Scientist: The target is dihydrofolate reductase from Agatevirus, an enzyme of folate metabolism. The site is a largely hydrophobic patch on its helices, edged by charged residues, and the binder is a helical miniprotein of 90 residues.

Target sequence: MHISMIAAIGKNNEIGKNNELLWDIPEDMAWFKKHTTGKIVVMGRKTFESIGRALPNRTNIVMTRDPDFNHKDVLVRQSIFQVLAECRNELELIVIGGEQIYNYFLPYTDRIYLTEIDHSFDADAFFPQLDKSEWGQYFSQQGDQSSEYNYRFNVYKRKLK

Starting binder: MSPSERFLEGLKQYSRESSRELRALAAREGDARIREKAEDTRRRLEELLEESAGARVGAELARFRREFLELIRRKAAVIEAVKRREAERQ

The two are predicted to dock like this:
Amino acid sequence: MHISMIAAIGKNNEIGKNNELLWDIPEDMAWFKKHTTGKIVVMGRKTFESIGRALPNRTNIVMTRDPDFNHKDVLVRQSIFQVLAECRNELELIVIGGEQIYNYFLPYTDRIYLTEIDHSFDADAFFPQLDKSEWGQYFSQQGDQSSEYNYRFNVYKRKLK
Amino acid sequence: MSPSERFLEGLKQYSRESSRELRALAAREGDARIREKAEDTRRRLEELLEESAGARVGAELARFRREFLELIRRKAAVIEAVKRREAERQ
Repeated sequence: MHISMIAAIGKNNEIGKNNELLWDIPEDMAWFKKHTTGKIVVMGRKTFESIGRALPNRTNIVMTRDPDFNHKDVLVRQSIFQVLAECRNELELIVIGGEQIYNYFLPYTDRIYLTEIDHSFDADAFFPQLDKSEWGQYFSQQGDQSSEYNYRFNVYKRKLK
Repeated sequence: MSPSERFLEGLKQYSRESSRELRALAAREGDARIREKAEDTRRRLEELLEESAGARVGAELARFRREFLELIRRKAAVIEAVKRREAERQ
């Protein structure tokens, strides 16, 4: 099983403000769908509420400590270990946010799909800083240059030790 | 708290709790194959926890991460086997 994270970030690791995205980039939505469809996605409750529904064609896990939270289209888990146990046969688990959930999964993560937008945004939520001695970039692709924003699709893998 | 410190904290908490759970499960489980798997998983978790106290996590973090994730999966398989057997017994 591989544990991965996917995020789009601004120049200063910005991911959102007031539980909302900071940009509208159709190519990034396609990249997200490509890498998450048919897999298990895990998110915090605030991220789920921001999306407003379970993502189709994916197994949706919402992490929350609220024992009263339920939704017919998601699995609810209280700890990272419950999530890991759920994914025994799946080859890839994808963490989709928010900030607290990224921080929880980072120690266990093997791969990061990271859209890096060359623009600074006003934000109150951030993707964790990656230690460059632990993470190597093995893929980089320039985004659509006709877009409002300049961005690249990058993939990082944890270096073997 | 660093990612390595979070990992170790999670390993300690999970291994201690799971050792108690697996020991109790093994004590009450009548199926010898399930009991042996529970005991093996418990022993390997305890060994990994002991080894992690040796202050070498940074040098071997990839190995500890891989082994810990495998043991989490092994415990989940034991729990599922017990549930399946209980459902068949009515």

How do they fit together?

Colleague: Every structure and effect here is computed and judged at the interface, with nothing measured. On the binder's first helix, P3, R6, F7 and Y14 meet the target's L106, P107, Y108 and F81, respectively. On its third, F68, L69 and I72 cover the target's I3, F81, L84, A85 and Y108. Binder R65 hydrogen bonds to the backbone of target P107, while binder R73, A76 and E80 gather around target R88.

Scientist: All mutations are in the binder, and each mutant is compared with the running best, initially the starting design. What about Y to H at position 14?

Colleague: That is expected to hurt badly. Y14 rests against the target's F81, and with histidine the binder has no reliable placement. A smaller, more polar ring probably covers that phenylalanine less well.

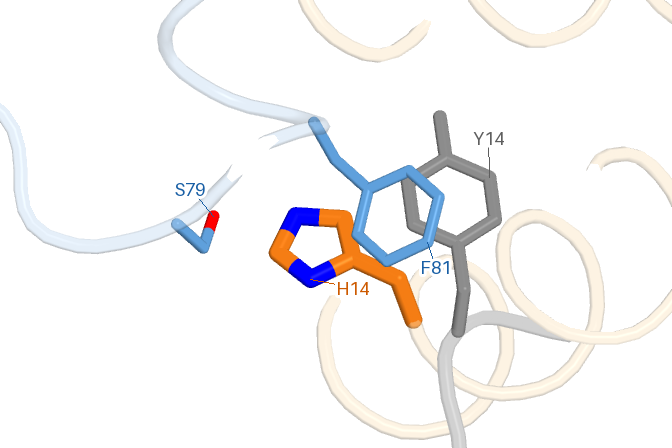
Y to H at position 14 near target S79 and F81, with old side chains gray, new ones orange and target residues blue in the close-ups. Only one of the repeated predictions is pictured each time, with dashes for its possible hydrogen bonds; the description keeps to bonds found in a majority of the models.

Scientist: And G to I at position 10?

Colleague: It is expected to hurt a great deal. G10 only grazes the target's F81 and Y108, and the mutant yields no dependable complex. Glycine may be what lets the first helix lie so close to those rings.

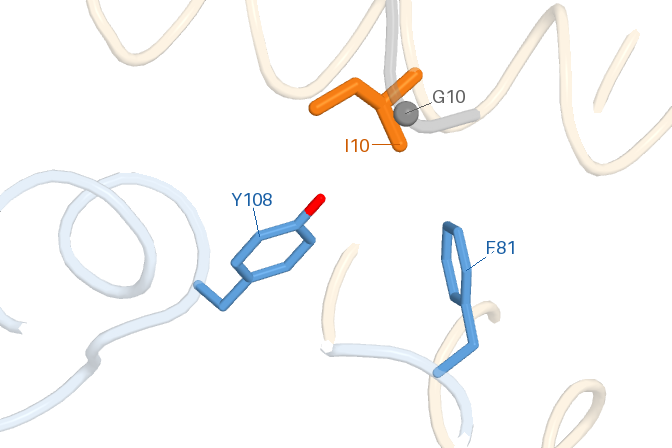
G to I at position 10, with target F81 and Y108.

Scientist: What does F to W at position 68 do?

Colleague: Expect it to hurt considerably. F68 lies against both F81 and Y108 of the target, whereas tryptophan keeps no consistent contact and the binder sits differently. The larger ring presumably does not fit that space.

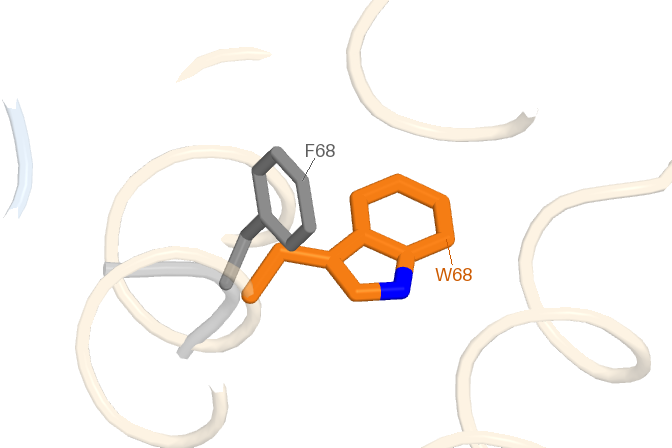
F to W at position 68 with the binders superimposed and no target residue near enough to draw.

Scientist: Take F to L at position 7, K to R at position 37 and F to L at position 64 together.

Colleague: The set is expected to hurt severely, and no trustworthy arrangement emerges. Only F7 had a lasting contact, with target Y108. Losing that aromatic pairing could matter, but this mutant cannot separate the mutations.

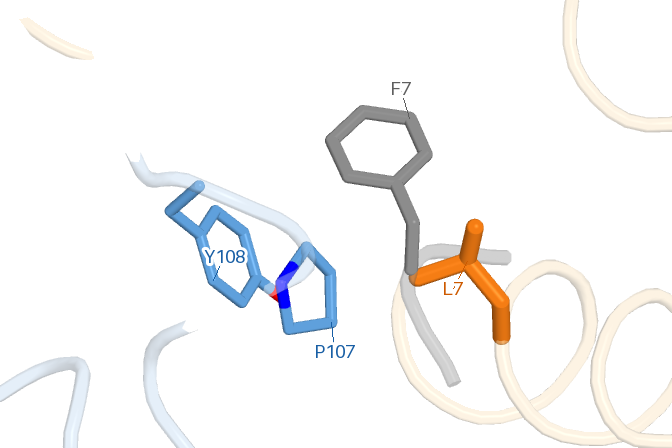
F to L at position 7, overlaid on the earlier pose, with target P107 and Y108.

Scientist: How about A to G at position 77?

Colleague: It is expected to hurt a lot. A77 merely brushes target R88, so contacts hardly explain why the binder's placement becomes uncertain. Glycine may loosen the third helix.

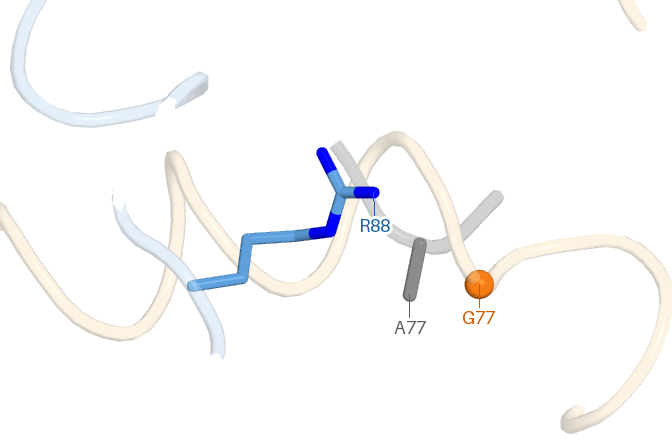
A to G at position 77, overlaid on the earlier pose, with target R88.

Scientist: Suppose we combine F to V at position 7, Y to P at position 14 and A to S at position 76.

Colleague: That is expected to hurt greatly, leaving no convincing pose. It removes the rings that met target Y108 and F81, and puts a hydroxyl where A76 touched target A85 and R88. Proline also disrupts helices, though any of these could be responsible.

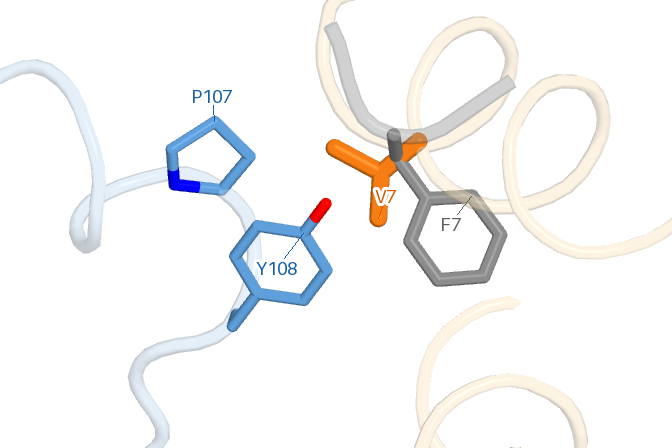
F to V at position 7, with target P107 and Y108.

Scientist: And Y to K at position 14, L to M at position 61 and L to Y at position 69?

Colleague: Together they are expected to hurt heavily, and the complex cannot be placed with confidence. Y14 covered target F81, L61 skimmed target E134, and L69 nestled against target I3 and L84. Added charge or bulk on the hydrophobic patch is a plausible cause.

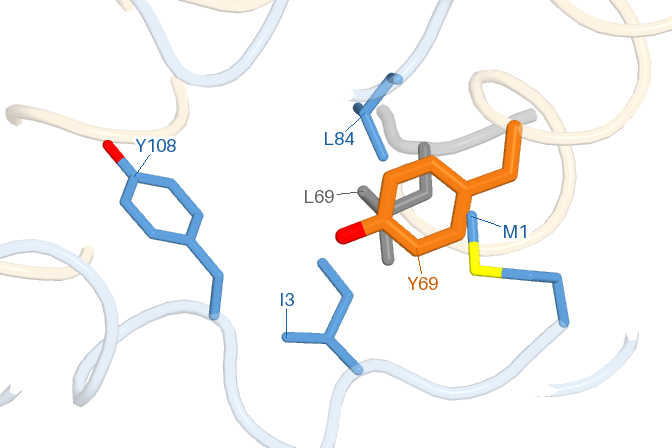
L to Y at position 69, with target M1, I3, L84 and Y108.

Scientist: What of G to K at position 58, R to G at position 73 and A to D at position 76?

Colleague: These are expected to hurt badly, with no settled binding mode. G58 had no regular partner, but R73 lay along target R88, and A76 against A85 and R88. Removing the long side chain or crowding a carboxylate into alanine's place might each disturb that edge.

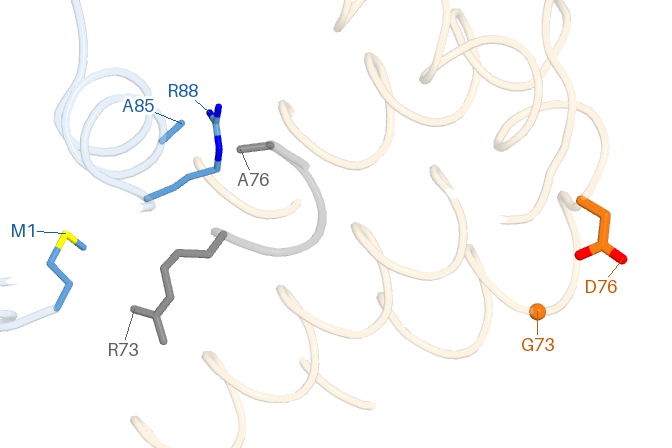
A to D at position 76 and R to G at position 73, overlaid on the earlier pose, with target M1, A85 and R88.

Scientist: How does L to R at position 69 fare?

Colleague: It is expected to make little difference, so the running best stays. Arginine gives up target L84 but keeps I3, touches M1, hydrogen bonds to the backbones of M1 and Y108, and forms a salt bridge with D110. Binder S4 gains a hydrogen bond to target E134, while binder R65 and F68 stop leaning on Y108. The polar gains seem to offset the lost packing.

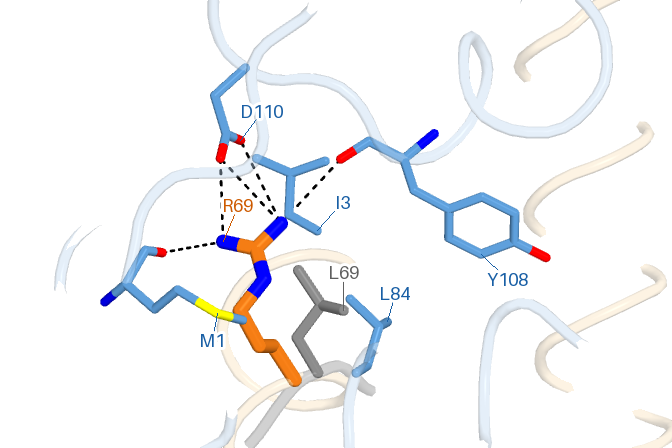
L to R at position 69, with target M1, I3, L84, Y108 and D110.

Scientist: Consider Q to E at position 13, L to I at position 69 and A to D at position 77.

Colleague: This mutant is expected to help, and it becomes the running best with all three mutations. D77 forms a salt bridge with target R88, which alanine scarcely reached, and binder R73 gains a hydrogen bond to that residue's backbone. I69 meets target Y108 in place of I3 and L84, while position 13 stays clear of the target. The charge pair is an appealing explanation, but it is not isolated.

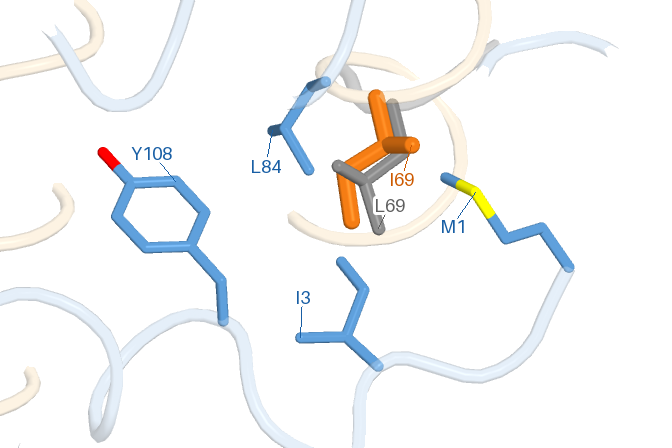
L to I at position 69, with target M1, I3, L84 and Y108.

Scientist: From there, what about F to E at position 7, A to D at position 76 and D to S at position 77?

Colleague: They are expected to hurt severely, and no credible pose remains. F7 covered target P107 and Y108, a poor setting for a carboxylate. The mutant also puts charge at A76's contact with target A85 and R88 and removes D77's bridge to R88, so the blame is unclear.

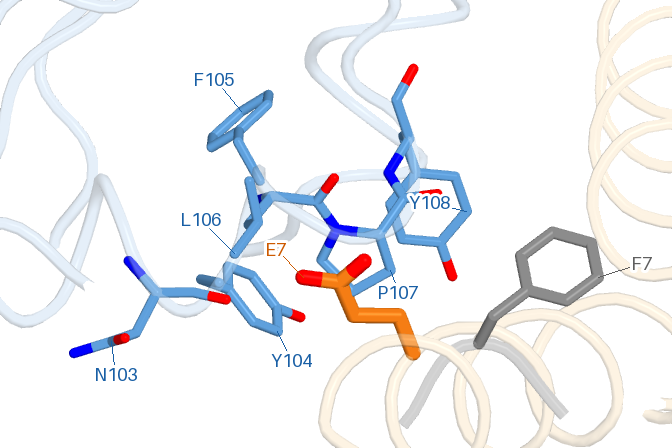
F to E at position 7, overlaid on the earlier pose, with target residues N103 through Y108.

Scientist: And S to A at position 4, R to I at position 6 and G to E at position 10?

Colleague: The combination is expected to hurt greatly. Position 4 stays off the target, I6 presses on target P107, which R6 only grazed, and E10 touches and hydrogen bonds to target Y108. Binder I69 gains target I3, and binder R73 reaches M1 and the E90 backbone, while binder A76 loses R88. These mostly added contacts do not explain the result, although burying a glutamate at position 10 could be costly.

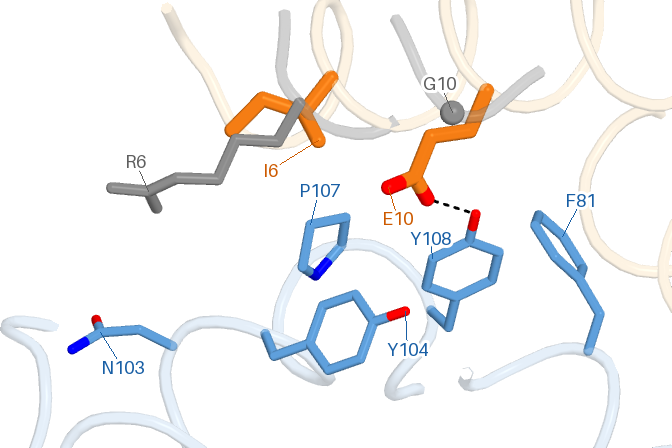
G to E at position 10 and R to I at position 6, with target F81, N103, Y104, P107 and Y108.

Scientist: What happens with F to V at position 7, R to E at position 65 and R to D at position 73?

Colleague: Expect them to hurt a great deal, with the binder's position left in doubt. F7 covered target P107 and Y108, and R65 and R73 donated hydrogen bonds to the backbones of target P107 and R88, which carboxylates cannot do. E65 might relieve repulsion from target R158, but any such benefit fails to rescue this mutant.

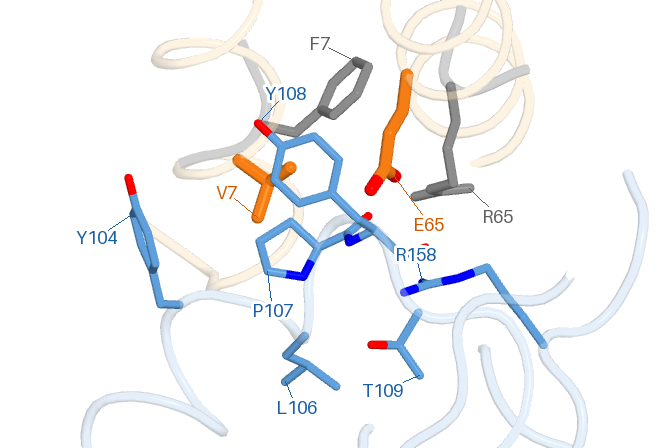
F to V at position 7 and R to E at position 65, overlaid on the earlier pose, with target P107, Y108, R158 and neighbors.

Scientist: How about I to L at position 69?

Colleague: That is expected to help, and it becomes the running best, keeping E13 and D77. The restored leucine contacts target I3 instead of Y108. Binder R6 now lies against target N103 and hydrogen bonds to its backbone, and binder I72 gains target A85. Leucine's branch sits farther from the backbone than isoleucine's, which may let both helices seat better.

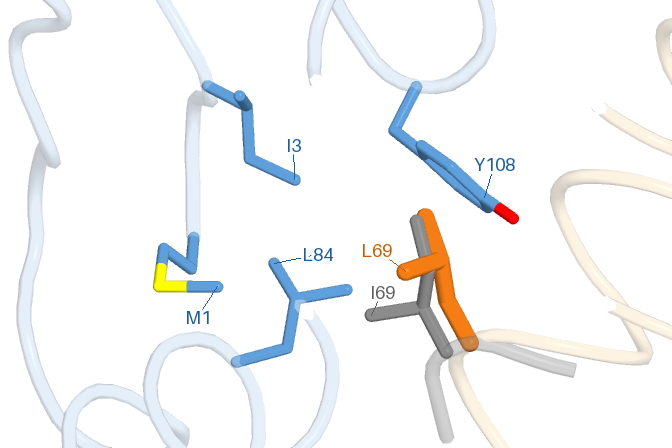
I to L at position 69, with target M1, I3, L84 and Y108.

Scientist: And R to E at position 6?

Colleague: It is expected to hurt badly. R6 stretched across target N103, Y104 and P107, and glutamate holds none of them. Binder F7 also loses P107, R65 loses Y108, and R73 loses its bond to the R88 backbone. Arginine's reach and ability to donate hydrogen bonds probably help anchor the first helix.

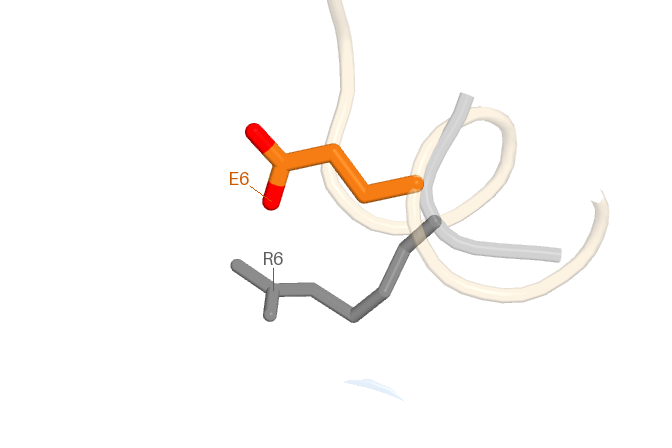
R to E at position 6 with the binders superimposed and no target residue near enough to draw.

Scientist: What does G to A at position 58 do?

Colleague: It is expected to hurt sharply, leaving no reliable complex. G58 has no persistent target contact, so the interface offers no explanation. The binder's own fold may need glycine there.

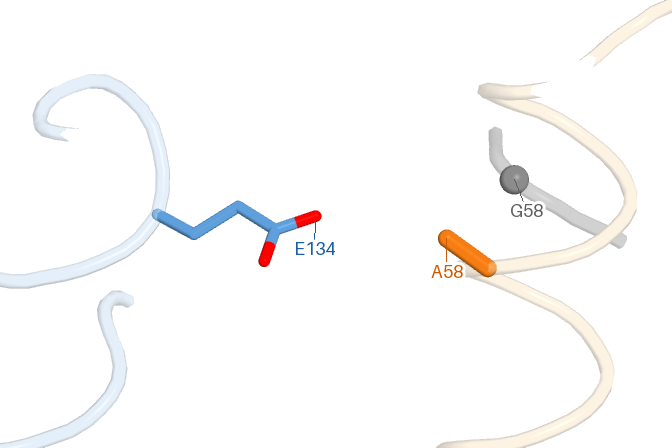
G to A at position 58, with target E134.

Scientist: And F to L at position 64 by itself?

Colleague: That is expected to hurt substantially. Neither side chain keeps hold of the target, yet binder R6 loses its contacts with target N103 and P107. F64 may brace the binder's helices from within.

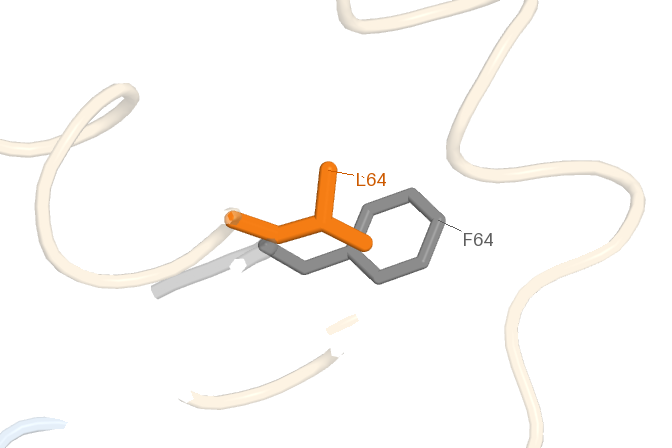
F to L at position 64, with no target residue near enough to draw.

Scientist: What about Y to F at position 14, I to V at position 72 and R to G at position 73?

Colleague: This mutant is expected to hurt a lot. F14 still meets target F81, but V72 loses isoleucine's contacts with F81, L84 and A85, and G73 loses arginine's hydrogen bonds to target R88 and N89. The binder shifts, and its R6 leaves target N103 and P107. The shortened side chains are the likelier cause, though neither is isolated.

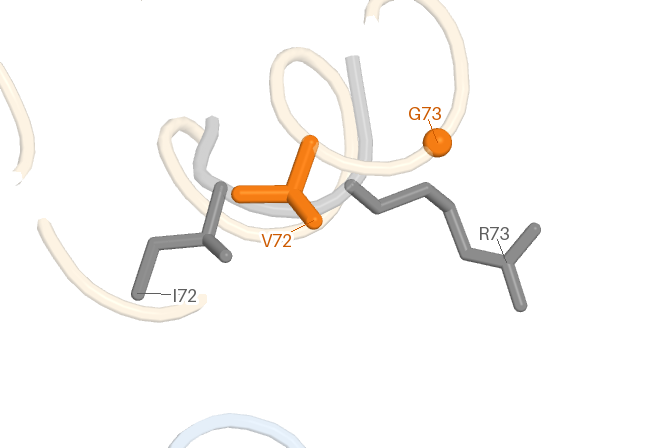
I to V at position 72 and R to G at position 73 with the binders superimposed and no target residue near enough to draw.

Scientist: Which design is best overall?

Colleague: The one with Q to E at position 13 and A to D at position 77, and leucine back at 69. It is expected to be far better than the start, with a confidently predicted interface, though the two mutations never appear separately.

Final binder: MSPSERFLEGLKEYSRESSRELRALAAREGDARIREKAEDTRRRLEELLEESAGARVGAELARFRREFLELIRRKADVIEAVKRREAERQ

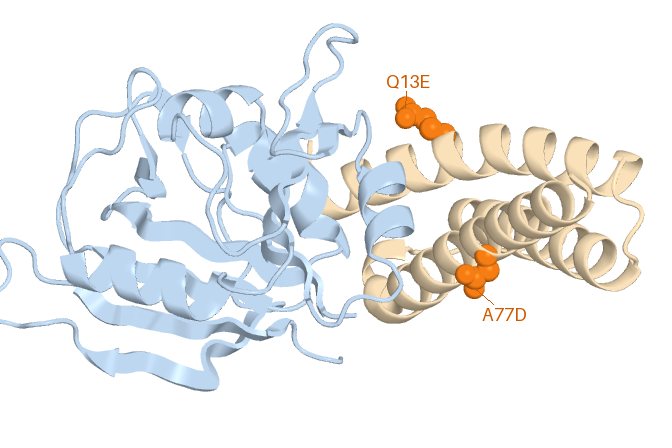
The whole final complex, with the target pale blue, the binder pale orange and side chains that differ from the start as orange spheres.

Scientist: So what does this target want from a binder?

Colleague: The predictions favor a closely fitted hydrophobic center: binder F7, Y14 and F68 against target F81, P107 and Y108, with I72 over F81, L84 and A85. At binder position 69, leucine beats isoleucine, while arginine is about level with leucine in the starting design. Around the rim, they favor binder arginines at 6, 65 and 73 donating hydrogen bonds to the target backbone, and a small A76 and acidic D77 beside target R88. The evidence for positions 7, 13, 65, 72, 73, 76 and the aspartate at 77 comes only from combined mutations.

They argue against bulk at binder position 10, tryptophan at 68, histidine at 14, glutamate at 6 and glycine at 77. They also favor keeping binder G58 and F64, which make no lasting contact with the target but may support the shape that presents the interface.